Researcher: The target is a DUF2584 domain-containing protein from Bacillaceae, possibly a single domain of it: MPMTMQANLVTTGREKRLEGNVFEVSLDGYMLFILDHPVPVQKKENSSPVGKAVIKELTWKEDTTHLVYELIDLHSVN

The starting design is an antibody Fv: VH: QITLKESGPTLVKPTQTLTLTCTFSGFSPSTKLYSDSWIRQPPGKALEWLASIFKSDKKHYNPSLKSRLTVTKDTSKNQVVLTMTNMDPVDTATYYCARDDGRGLSYWGQGTLVTVSS VL: DIQMTQSPSSLSTSVGDRVTITCRASLWVGERLAWYQQKPGKAPKLLIYDADKLQSGVASRFSGSGSGTDFTFTISSLQPEDVATYFCQQDYYYPLTFGQGTKLEIK

Co-folded model of the target and the binder:
Amino acid sequence: MPMTMQANLVTTGREKRLEGNVFEVSLDGYMLFILDHPVPVQKKENSSPVGKAVIKELTWKEDTTHLVYELIDLHSVN
Amino acid sequence: QITLKESGPTLVKPTQTLTLTCTFSGFSPSTKLYSDSWIRQPPGKALEWLASIFKSDKKHYNPSLKSRLTVTKDTSKNQVVLTMTNMDPVDTATYYCARDDGRGLSYWGQGTLVTVSS
Amino acid sequence: DIQMTQSPSSLSTSVGDRVTITCRASLWVGERLAWYQQKPGKAPKLLIYDADKLQSGVASRFSGSGSGTDFTFTISSLQPEDVATYFCQQDYYYPLTFGQGTKLEIK
């Protein structure tokens, strides 16, 4: 499976809170993110970003990318 | 059936430190994630979140009050403790403890009114 | 911080009427929006969580809807025991924040 660098975090609405502003999500396929660097966050591929996140952990297993990330900024989407 | 009860002083002088204890009773051990929060309500005003402590012992504080707040837990006594330093008359409020069981703040104590006056 | 703005601040209506209260978040909160009922001298009681899910033991006349920043709380047919103040609360992004409340009265 090719591994692609992601400029944005697309959560697909599958994110779950761990604690505080820290979340986890499991995404299909193997994806690469820069750790400890802000990336835009959005729910769907073609939606506007809702904020920014910092990826804390990244794990690849069984054609899945598991992420732990912290939200650090939010947008108004009115 | 989980029951929460706040205890501590009801009258505090300005500059003193407030210590409030939330005691849990009737509680069965849970394997689910949860957090316990302290929330206050000045008379006739909105609720204000103060601090949360998670099952993992991670702590979060209201940024506007962070330098004055400490939350800890004592699992052997089934207690969560809030300490708030340098009390002022504007801190007069009913103080609640509450537990979030993954849905929202599903369980609340009855509240304790703390008056800050000379 | 996410500011929660409720409307109206107070409402007086008749038993049997439909009651609608709105809540607007200043930033996106997804579906992480709860509604609480508070009667005088009592702690708040959770009614609705995750915007539209009814808490266990809560009457079916209570409901919620919305997503993102705009949320609505509805009582389908007001009962005498529903006299209270109602608060919305987001639990998406810390610090957790509450609306200022809507005082509901029967007249």
């Amino acid at each position: 499976m090719p591994m692609t660098m992601q400029a944005n975090l697309v959560t697909t609405g599958r994110e779950k809170r761990l604690e505080g502003n820290v979340f986890e999500v499991s995404l299909d396929g193997y994806m690469l993110f820069i750790l400890d660097h802000p990336v835009p966050v959005q729910k769907k591929e073609n939606s506007s970003p809702v904020g920014k996140a910092v990826i804390k952990e990244l794990t690849w297993k069984e054609d899945t990318t598991h992420l732990v990330y912290e939200l650090i900024d939010l947008h108004s989407v009115n | 059936q989980i029951t929460l009860k706040e205890s501590g002083p009801t009258l505090v002088k300005p500059t003193q430190t407030l210590t409030l204890t939330c005691t849990f009773s009737g509680f069965s051990p849970s394997t689910k994630l949860y957090s316990d929060s302290w929330i206050r309500q000045p008379p006739g005003k909105a609720l204000e979140w103060l601090a949360s402590i998670f099952k993992s012992d991670k702590k979060h504080y209201n940024p506007s009050l962070k330098s004055r707040l400490t939350v800890t837990k004592d699992t052997s006594k089934n207690q969560v403790v809030l300490t708030m330093t340098n009390m002022d008359p504007v801190d007069t409020a009913t103080y609640y403890c509450a537990r979030d069981d993954g849905r929202g703040l599903s369980y609340w104590g009855q509240g304790t009114l703390v008056t800050v006056s000379s | 911080d996410i500011q929660m703005t409720q409307s109206p601040s107070s409402l007086s209506t008749s038993v049997g009427d439909r009651v609608t209260i709105t809540c607007r978040a200043s930033l996106w909160v997804g579906e992480r929006l709860a509604w609480y009922q508070q009667k005088p001298g009592k702690a708040p009681k959770l009614l609705i969580y995750d915007a539209d899910k009814l808490q266990s033991g809560v009457a079916s006349r209570f409901s919620g809807s919305g997503s993102g920043t705009d949320f609505t709380f509805t009582i389908s047919s007001l009962q005498p025991e529903d006299v209270a103040t109602y608060f919305c609360q987001q639990d998406y992004y810390y610090p957790l924040t509450f609306g200022q409340g809507t005082k509901l009265e029967i007249k």

How does it sit on the target?

Modeller: It has no reliable placement, so its contacts cannot be assigned. Every structure and binding outcome here is computed, and none is measured in an assay. Residues are numbered sequentially along each chain, and each round is compared with the parent, the best design so far.

Researcher: What happens with light-chain W28D and Y92D together?

Modeller: That variant is expected to be a weaker binder. Aromatic residues in CDR-L1 and CDR-L3 both become small and acidic. Losing nonpolar surface or adding charge could be responsible, but neither design has a dependable pose, and the two effects cannot be separated.

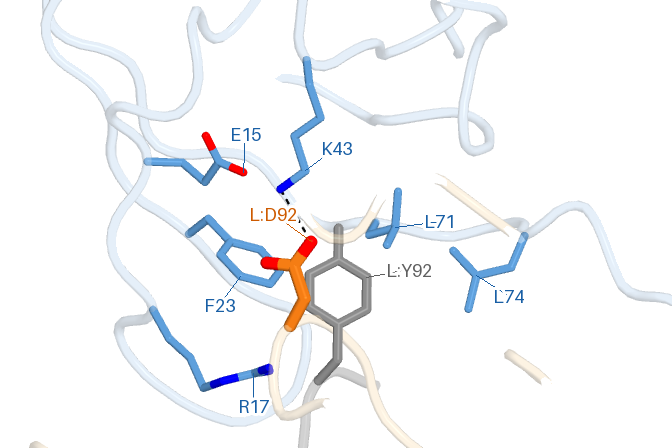
Light-chain Y92D, with the old side chain gray, the new one orange, and target residues including Arg17, Phe23, Leu71 and Leu74 blue. Dashes in these pictures mark polar contacts in a single prediction; the discussion ignores those that don't recur across predictions.

Researcher: And light-chain Y93T?

Modeller: A weaker binder is expected. This CDR-L3 position trades a large ring for a short, branched, polar side chain. It may need more hydrophobic bulk, though there are no trustworthy contacts to confirm that.

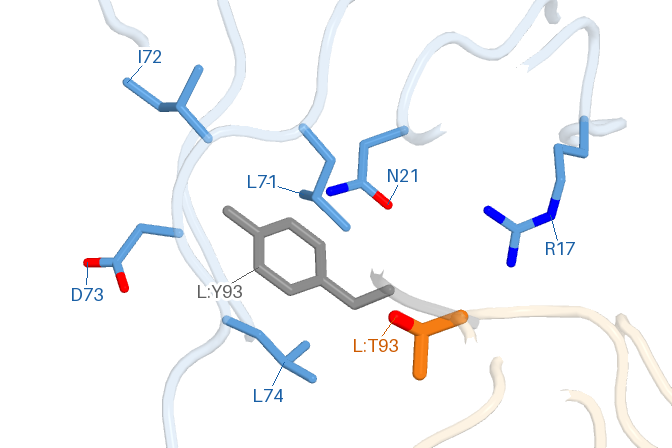
Light-chain Y93T with target residues including Asn21, Leu71, Ile72 and Leu74.

Researcher: What does heavy-chain S56A do?

Modeller: It is expected to bind about as well as the parent, and is not carried forward. Removing this CDR-H2 hydroxyl seems to matter little in a design whose placement remains uncertain.

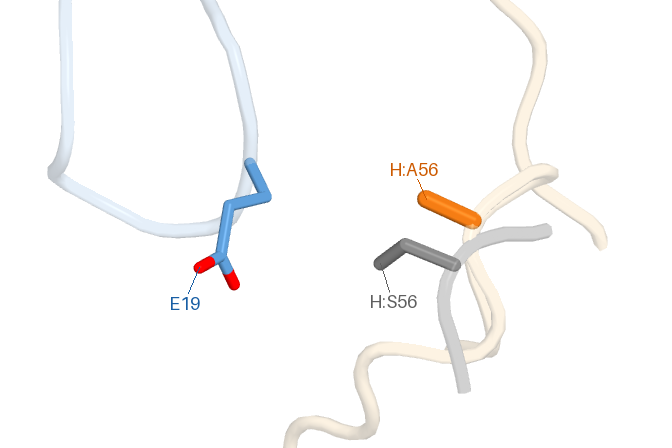
Heavy-chain S56A with target Glu19.

Researcher: How does light-chain Y93Q fare?

Modeller: It is expected to give a weaker binder. Glutamine reaches further than threonine but is also polar, which suggests that length alone cannot replace the ring's nonpolar surface. The pose is still unresolved.

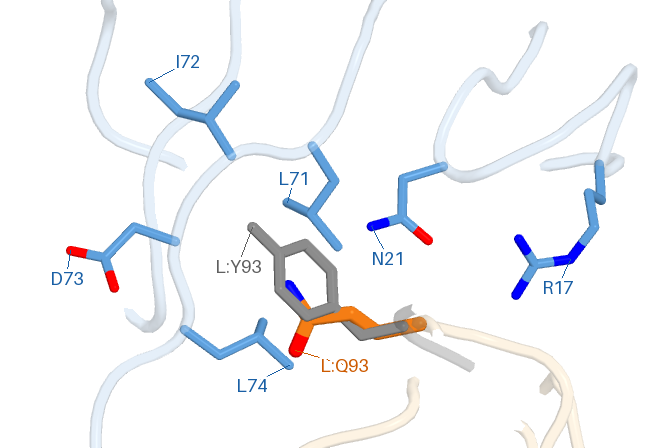
Light-chain Y93Q with target residues including Asn21, Leu71 and Leu74.

Researcher: What about the next residue along, with light-chain Y94W?

Modeller: The expectation is again a weaker binder. Tryptophan keeps this CDR-L3 position aromatic, but it is bulkier and lacks the hydroxyl. Aromatic character alone is apparently insufficient, although no reliable structure shows why.

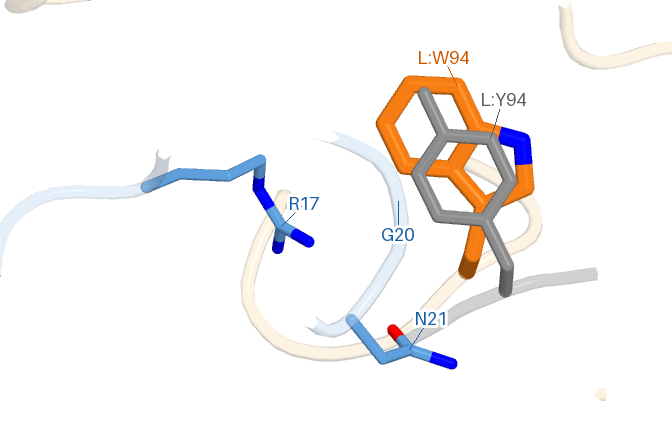
Light-chain Y94W with target Arg17, Gly20 and Asn21.

Researcher: And heavy-chain F54V?

Modeller: Valine is expected to make a weaker binder. It keeps this CDR-H2 position hydrophobic while giving up phenylalanine's reach and flat face. Those may matter here, but that is an inference from chemistry alone.

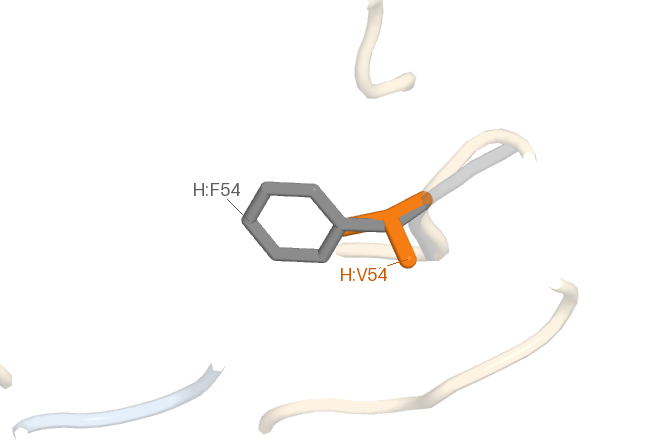
Heavy-chain F54V, with the old binder laid onto the new pose and no target residue near enough to draw.

Researcher: What comes of pairing light-chain Y92T and Y94K?

Modeller: The pair is expected to yield a weaker binder. CDR-L3 loses two rings and gains a positive charge. With no settled pose and both changes made together, neither can be singled out.

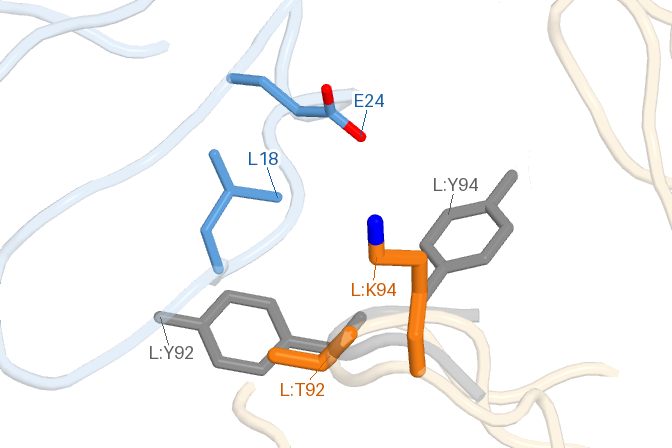
Light-chain Y92T and Y94K with target Leu18 and Glu24, the old binder overlaid on the new pose.

Researcher: And light-chain Y92D with Y93F?

Modeller: This too is expected to be a weaker binder. Position 93 loses only a hydroxyl, while position 92 exchanges its ring for a carboxylate. The latter is the more drastic chemical change, but it is not isolated, and the interface remains undefined.

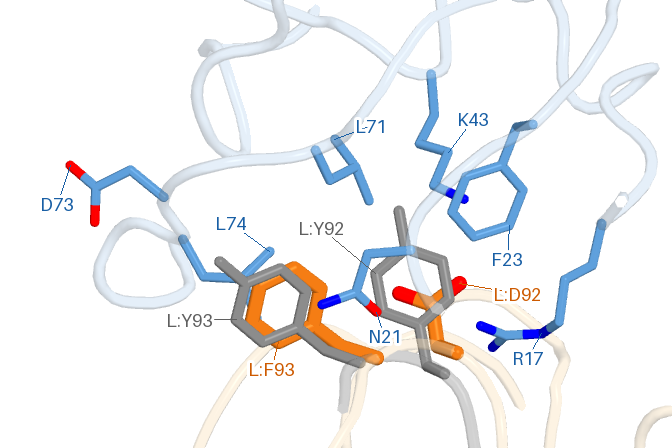
Light-chain Y92D and Y93F with target residues including Arg17, Phe23, Leu71 and Leu74.

Researcher: What does light-chain Y94H give?

Modeller: It is expected to be a weaker binder than the parent. Histidine offers a smaller, more polar ring, which may be a poor stand-in for tyrosine. There are no dependable contacts to check this against.

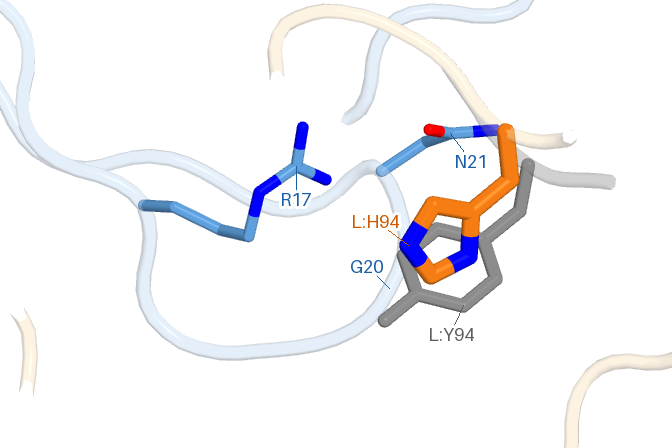
Light-chain Y94H with target Arg17, Gly20 and Asn21.

Researcher: And light-chain Y94L?

Modeller: Leucine is also expected to make a weaker binder, with the placement still uncertain. A larger ring, a smaller ring and an aliphatic group all fall short, so tyrosine's particular shape or its hydroxyl may be what counts. The starting design remains the parent.

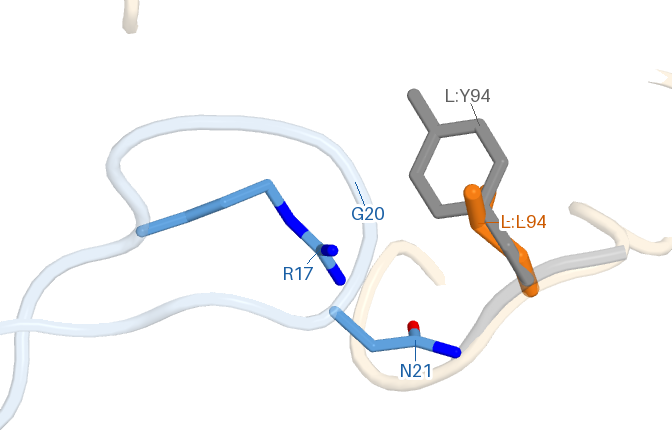
Light-chain Y94L with target Arg17, Gly20 and Asn21.

Researcher: What happens with heavy-chain H60L?

Modeller: This variant is expected to be a stronger binder, and it becomes the parent. The complex now has a credible pose, in which Leu60 of CDR-H2 only grazes Gly20 in a target loop. A nonpolar side chain may suit that spot better than histidine, but so faint a contact does not fully explain the gain.

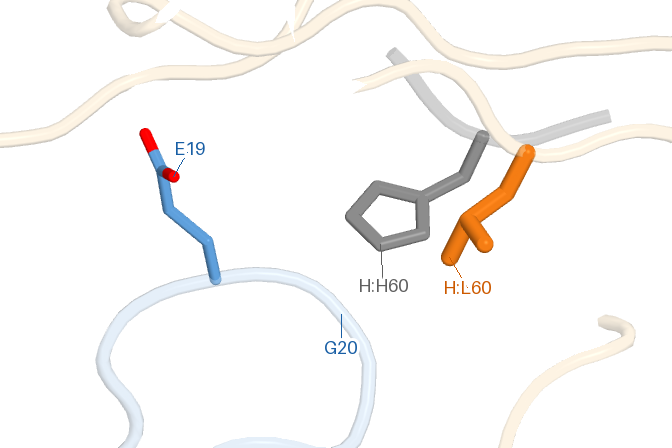
Heavy-chain H60L with target Glu19 and Gly20.

Researcher: On that parent, what does heavy-chain F54Y do?

Modeller: A far stronger binder is expected, and the substitution is carried forward. Phe54 already rests against target Glu19 and Gly20. Tyrosine keeps that packing and adds a hydrogen bond to the backbone of Gly20. Glycine has no side chain to shield its backbone, so it plausibly suits a flat ring carrying a hydroxyl.

The surroundings adjust too. Heavy-chain Lys58 and Leu60 settle against target Glu19 and Gly20 respectively, and light-chain Arg32 gains a hydrogen bond to the backbone of target Glu15. A backbone hydrogen bond from heavy-chain Ser56 to target Glu19 is lost.

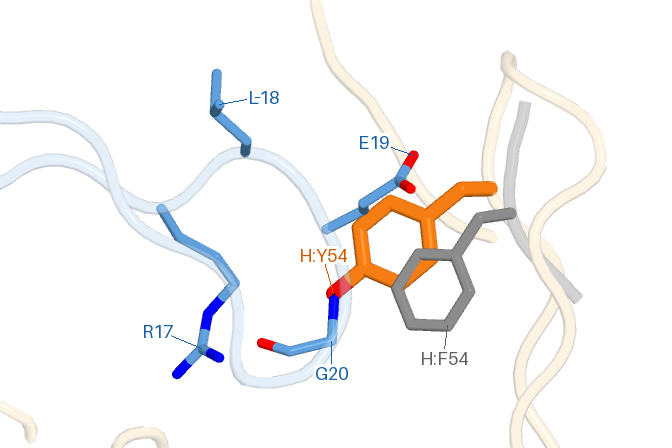
Heavy-chain F54Y with target Arg17, Leu18, Glu19 and Gly20.

Researcher: How about heavy-chain Y54L with light-chain Y92F?

Modeller: That combination is expected to be a far weaker binder, so the parent stays. In the parent, heavy-chain Tyr54 packs and hydrogen-bonds at target Gly20. Light-chain Tyr92 lies against target Phe23, Leu71 and Leu74, while its backbone bonds to target Arg17. The variant can no longer be placed reliably. It loses both hydroxyls and one ring at once, so the cost cannot be divided between the substitutions.

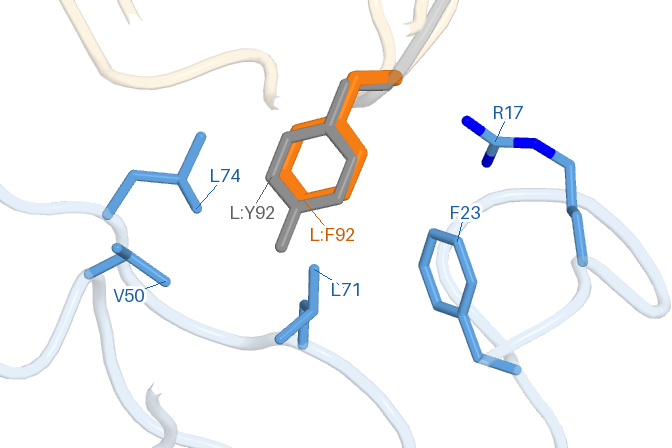
Light-chain Y92F with target Arg17, Phe23, Val50, Leu71 and Leu74.

Researcher: What about light-chain L27T and Y93M?

Modeller: Together they are expected to make a stronger binder, which becomes the parent. In CDR-L1, Leu27 touches target Leu74 and Ser76, whereas Thr27 touches Leu74 and His75. Neighbouring light-chain Ser26 gains a backbone-to-backbone hydrogen bond with target Val77.

Light-chain Tyr93 lies against target Asn21, Leu71 and Leu74 and hydrogen-bonds to the backbone of Ile72. Methionine gives up that bond and the Asn21 contact, and fits against Leu71, Ile72 and Leu74. A flexible, nonpolar side chain plausibly suits this hydrophobic strand, consistent with the poorer predictions for threonine and glutamine. Still, neither substitution can take the credit alone.

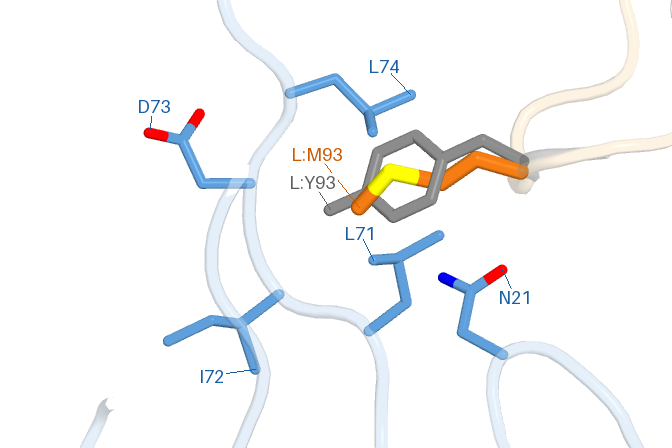
Light-chain Y93M with target Asn21, Leu71, Ile72, Asp73 and Leu74.

Researcher: What if heavy-chain Y54F puts the phenylalanine back?

Modeller: The result is expected to be a weaker binder, so tyrosine stays. The ring still meets target Glu19 and Gly20, but the hydrogen bond to Gly20 disappears. So do the packing of heavy-chain Lys58 and Leu60 and the bond from light-chain Arg32 to target Glu15. New hydrogen bonds from heavy-chain Ser56 and Lys58 to target Glu19 apparently do not compensate. This round removes only the hydroxyl, which supports its role in organizing the interface.

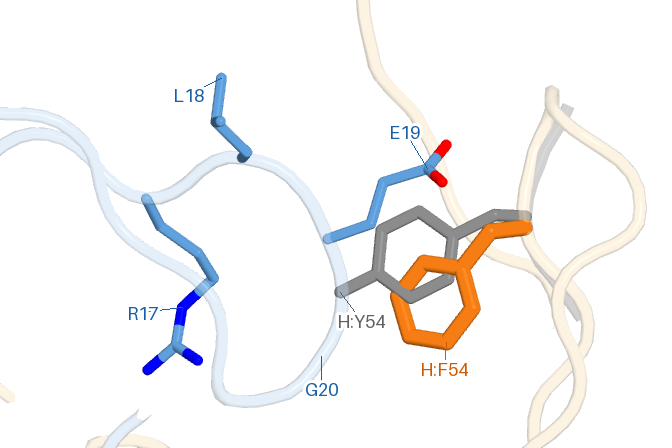
Heavy-chain Y54F with target Arg17, Leu18, Glu19 and Gly20.

Researcher: And heavy-chain L60N?

Modeller: Asparagine is expected to give a weaker binder and is not kept. Leucine sits against target Gly20, which asparagine hardly reaches. Light-chain Trp28 picks up contacts with target Thr11, Thr12 and Gly13, but light-chain Ile2 leaves target Leu74, and light-chain Glu31 loses its salt bridge to target Lys43. Since histidine and asparagine both trail leucine, the position seems to prefer a nonpolar side chain.

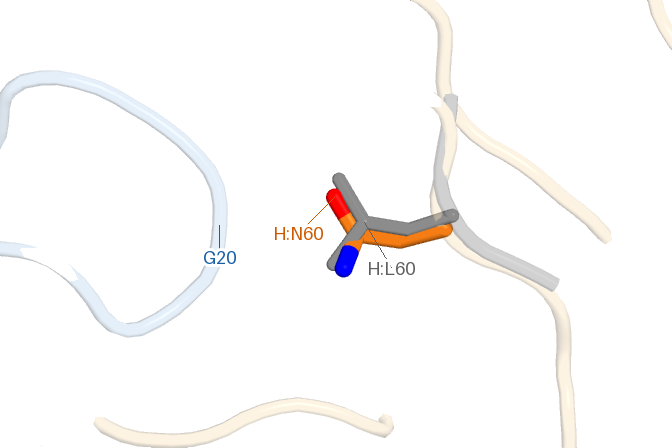
Heavy-chain L60N with target Gly20.

Researcher: What happens with heavy-chain Y54N and light-chain Y92T?

Modeller: A far weaker binder is expected, and the parent is unchanged. Heavy-chain Asn54 merely brushes target Glu19, without tyrosine's packing or its bond to Gly20. Light-chain Thr92 keeps the backbone bond to target Arg17 and the contact with Leu74, but loses Phe23 and Leu71.

Heavy-chain Leu33 and Ser56 and light-chain Ile2 also lose contacts, while light-chain Thr27 and Trp28 gain some along target residues Leu74 to Ser76. Shrinking both rings probably loosens two patches at once, though each one's share is unknown.

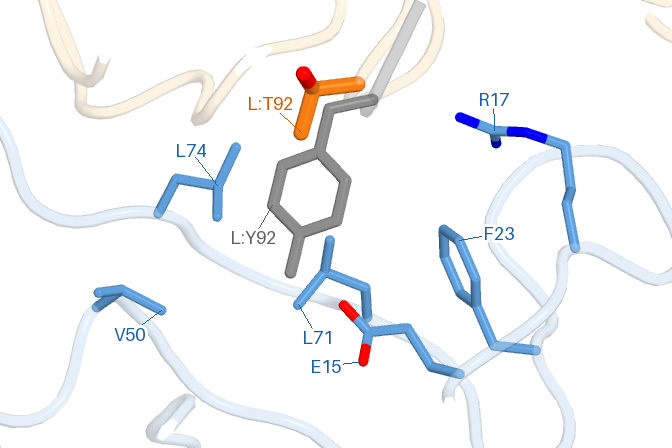
Light-chain Y92T with target residues including Arg17, Phe23, Leu71 and Leu74.

Researcher: Which design is best overall?

Modeller: The one carrying heavy-chain F54Y and H60L with light-chain L27T and Y93M. It is expected to be a far stronger binder than the start, and its interface is predicted with confidence.

Its sequence is: VH: QITLKESGPTLVKPTQTLTLTCTFSGFSPSTKLYSDSWIRQPPGKALEWLASIYKSDKKLYNPSLKSRLTVTKDTSKNQVVLTMTNMDPVDTATYYCARDDGRGLSYWGQGTLVTVSS VL: DIQMTQSPSSLSTSVGDRVTITCRASTWVGERLAWYQQKPGKAPKLLIYDADKLQSGVASRFSGSGSGTDFTFTISSLQPEDVATYFCQQDYMYPLTFGQGTKLEIK

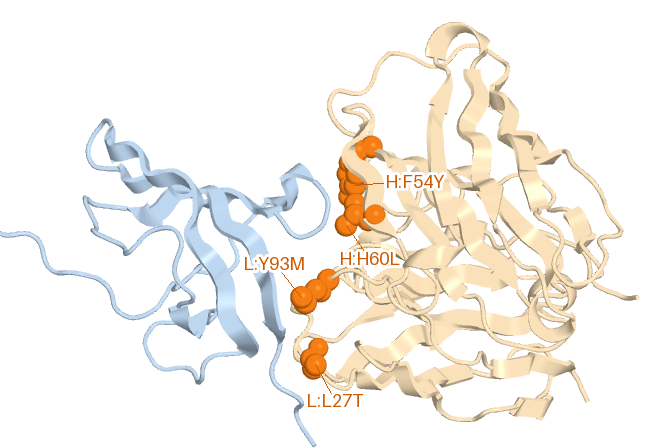
The whole final complex, with the target pale blue, the binder pale orange, and side chains that differ from the start as orange spheres.

Researcher: What does this target want from a binder?

Modeller: The predictions favor covering two patches. At the target's Glu19 and Gly20 loop, the clearest preference is for tyrosine at heavy-chain 54, with a ring to pack and a hydroxyl to bond to the backbone. Nonpolar leucine is favored at heavy-chain 60. Light-chain Tyr94 meets the same loop at Gly20 and Asn21, and is preferred to every replacement tried.

At the hydrophobic patch of target Phe23, Leu71, Ile72 and Leu74, the predictions favor light-chain Tyr92 and Met93, with Thr27 at the edge, although that evidence comes from paired substitutions. Light-chain Asp91 and Glu31 add modelled salt bridges to target Arg17 and Lys43 respectively, but neither position is varied.

The predictions argue against removing the ring or hydroxyl at heavy-chain 54, putting histidine or asparagine at heavy-chain 60, and using smaller polar residues at light-chain 93. They also disfavor replacing light-chain Tyr94, and every tried combination that replaces light-chain Tyr92.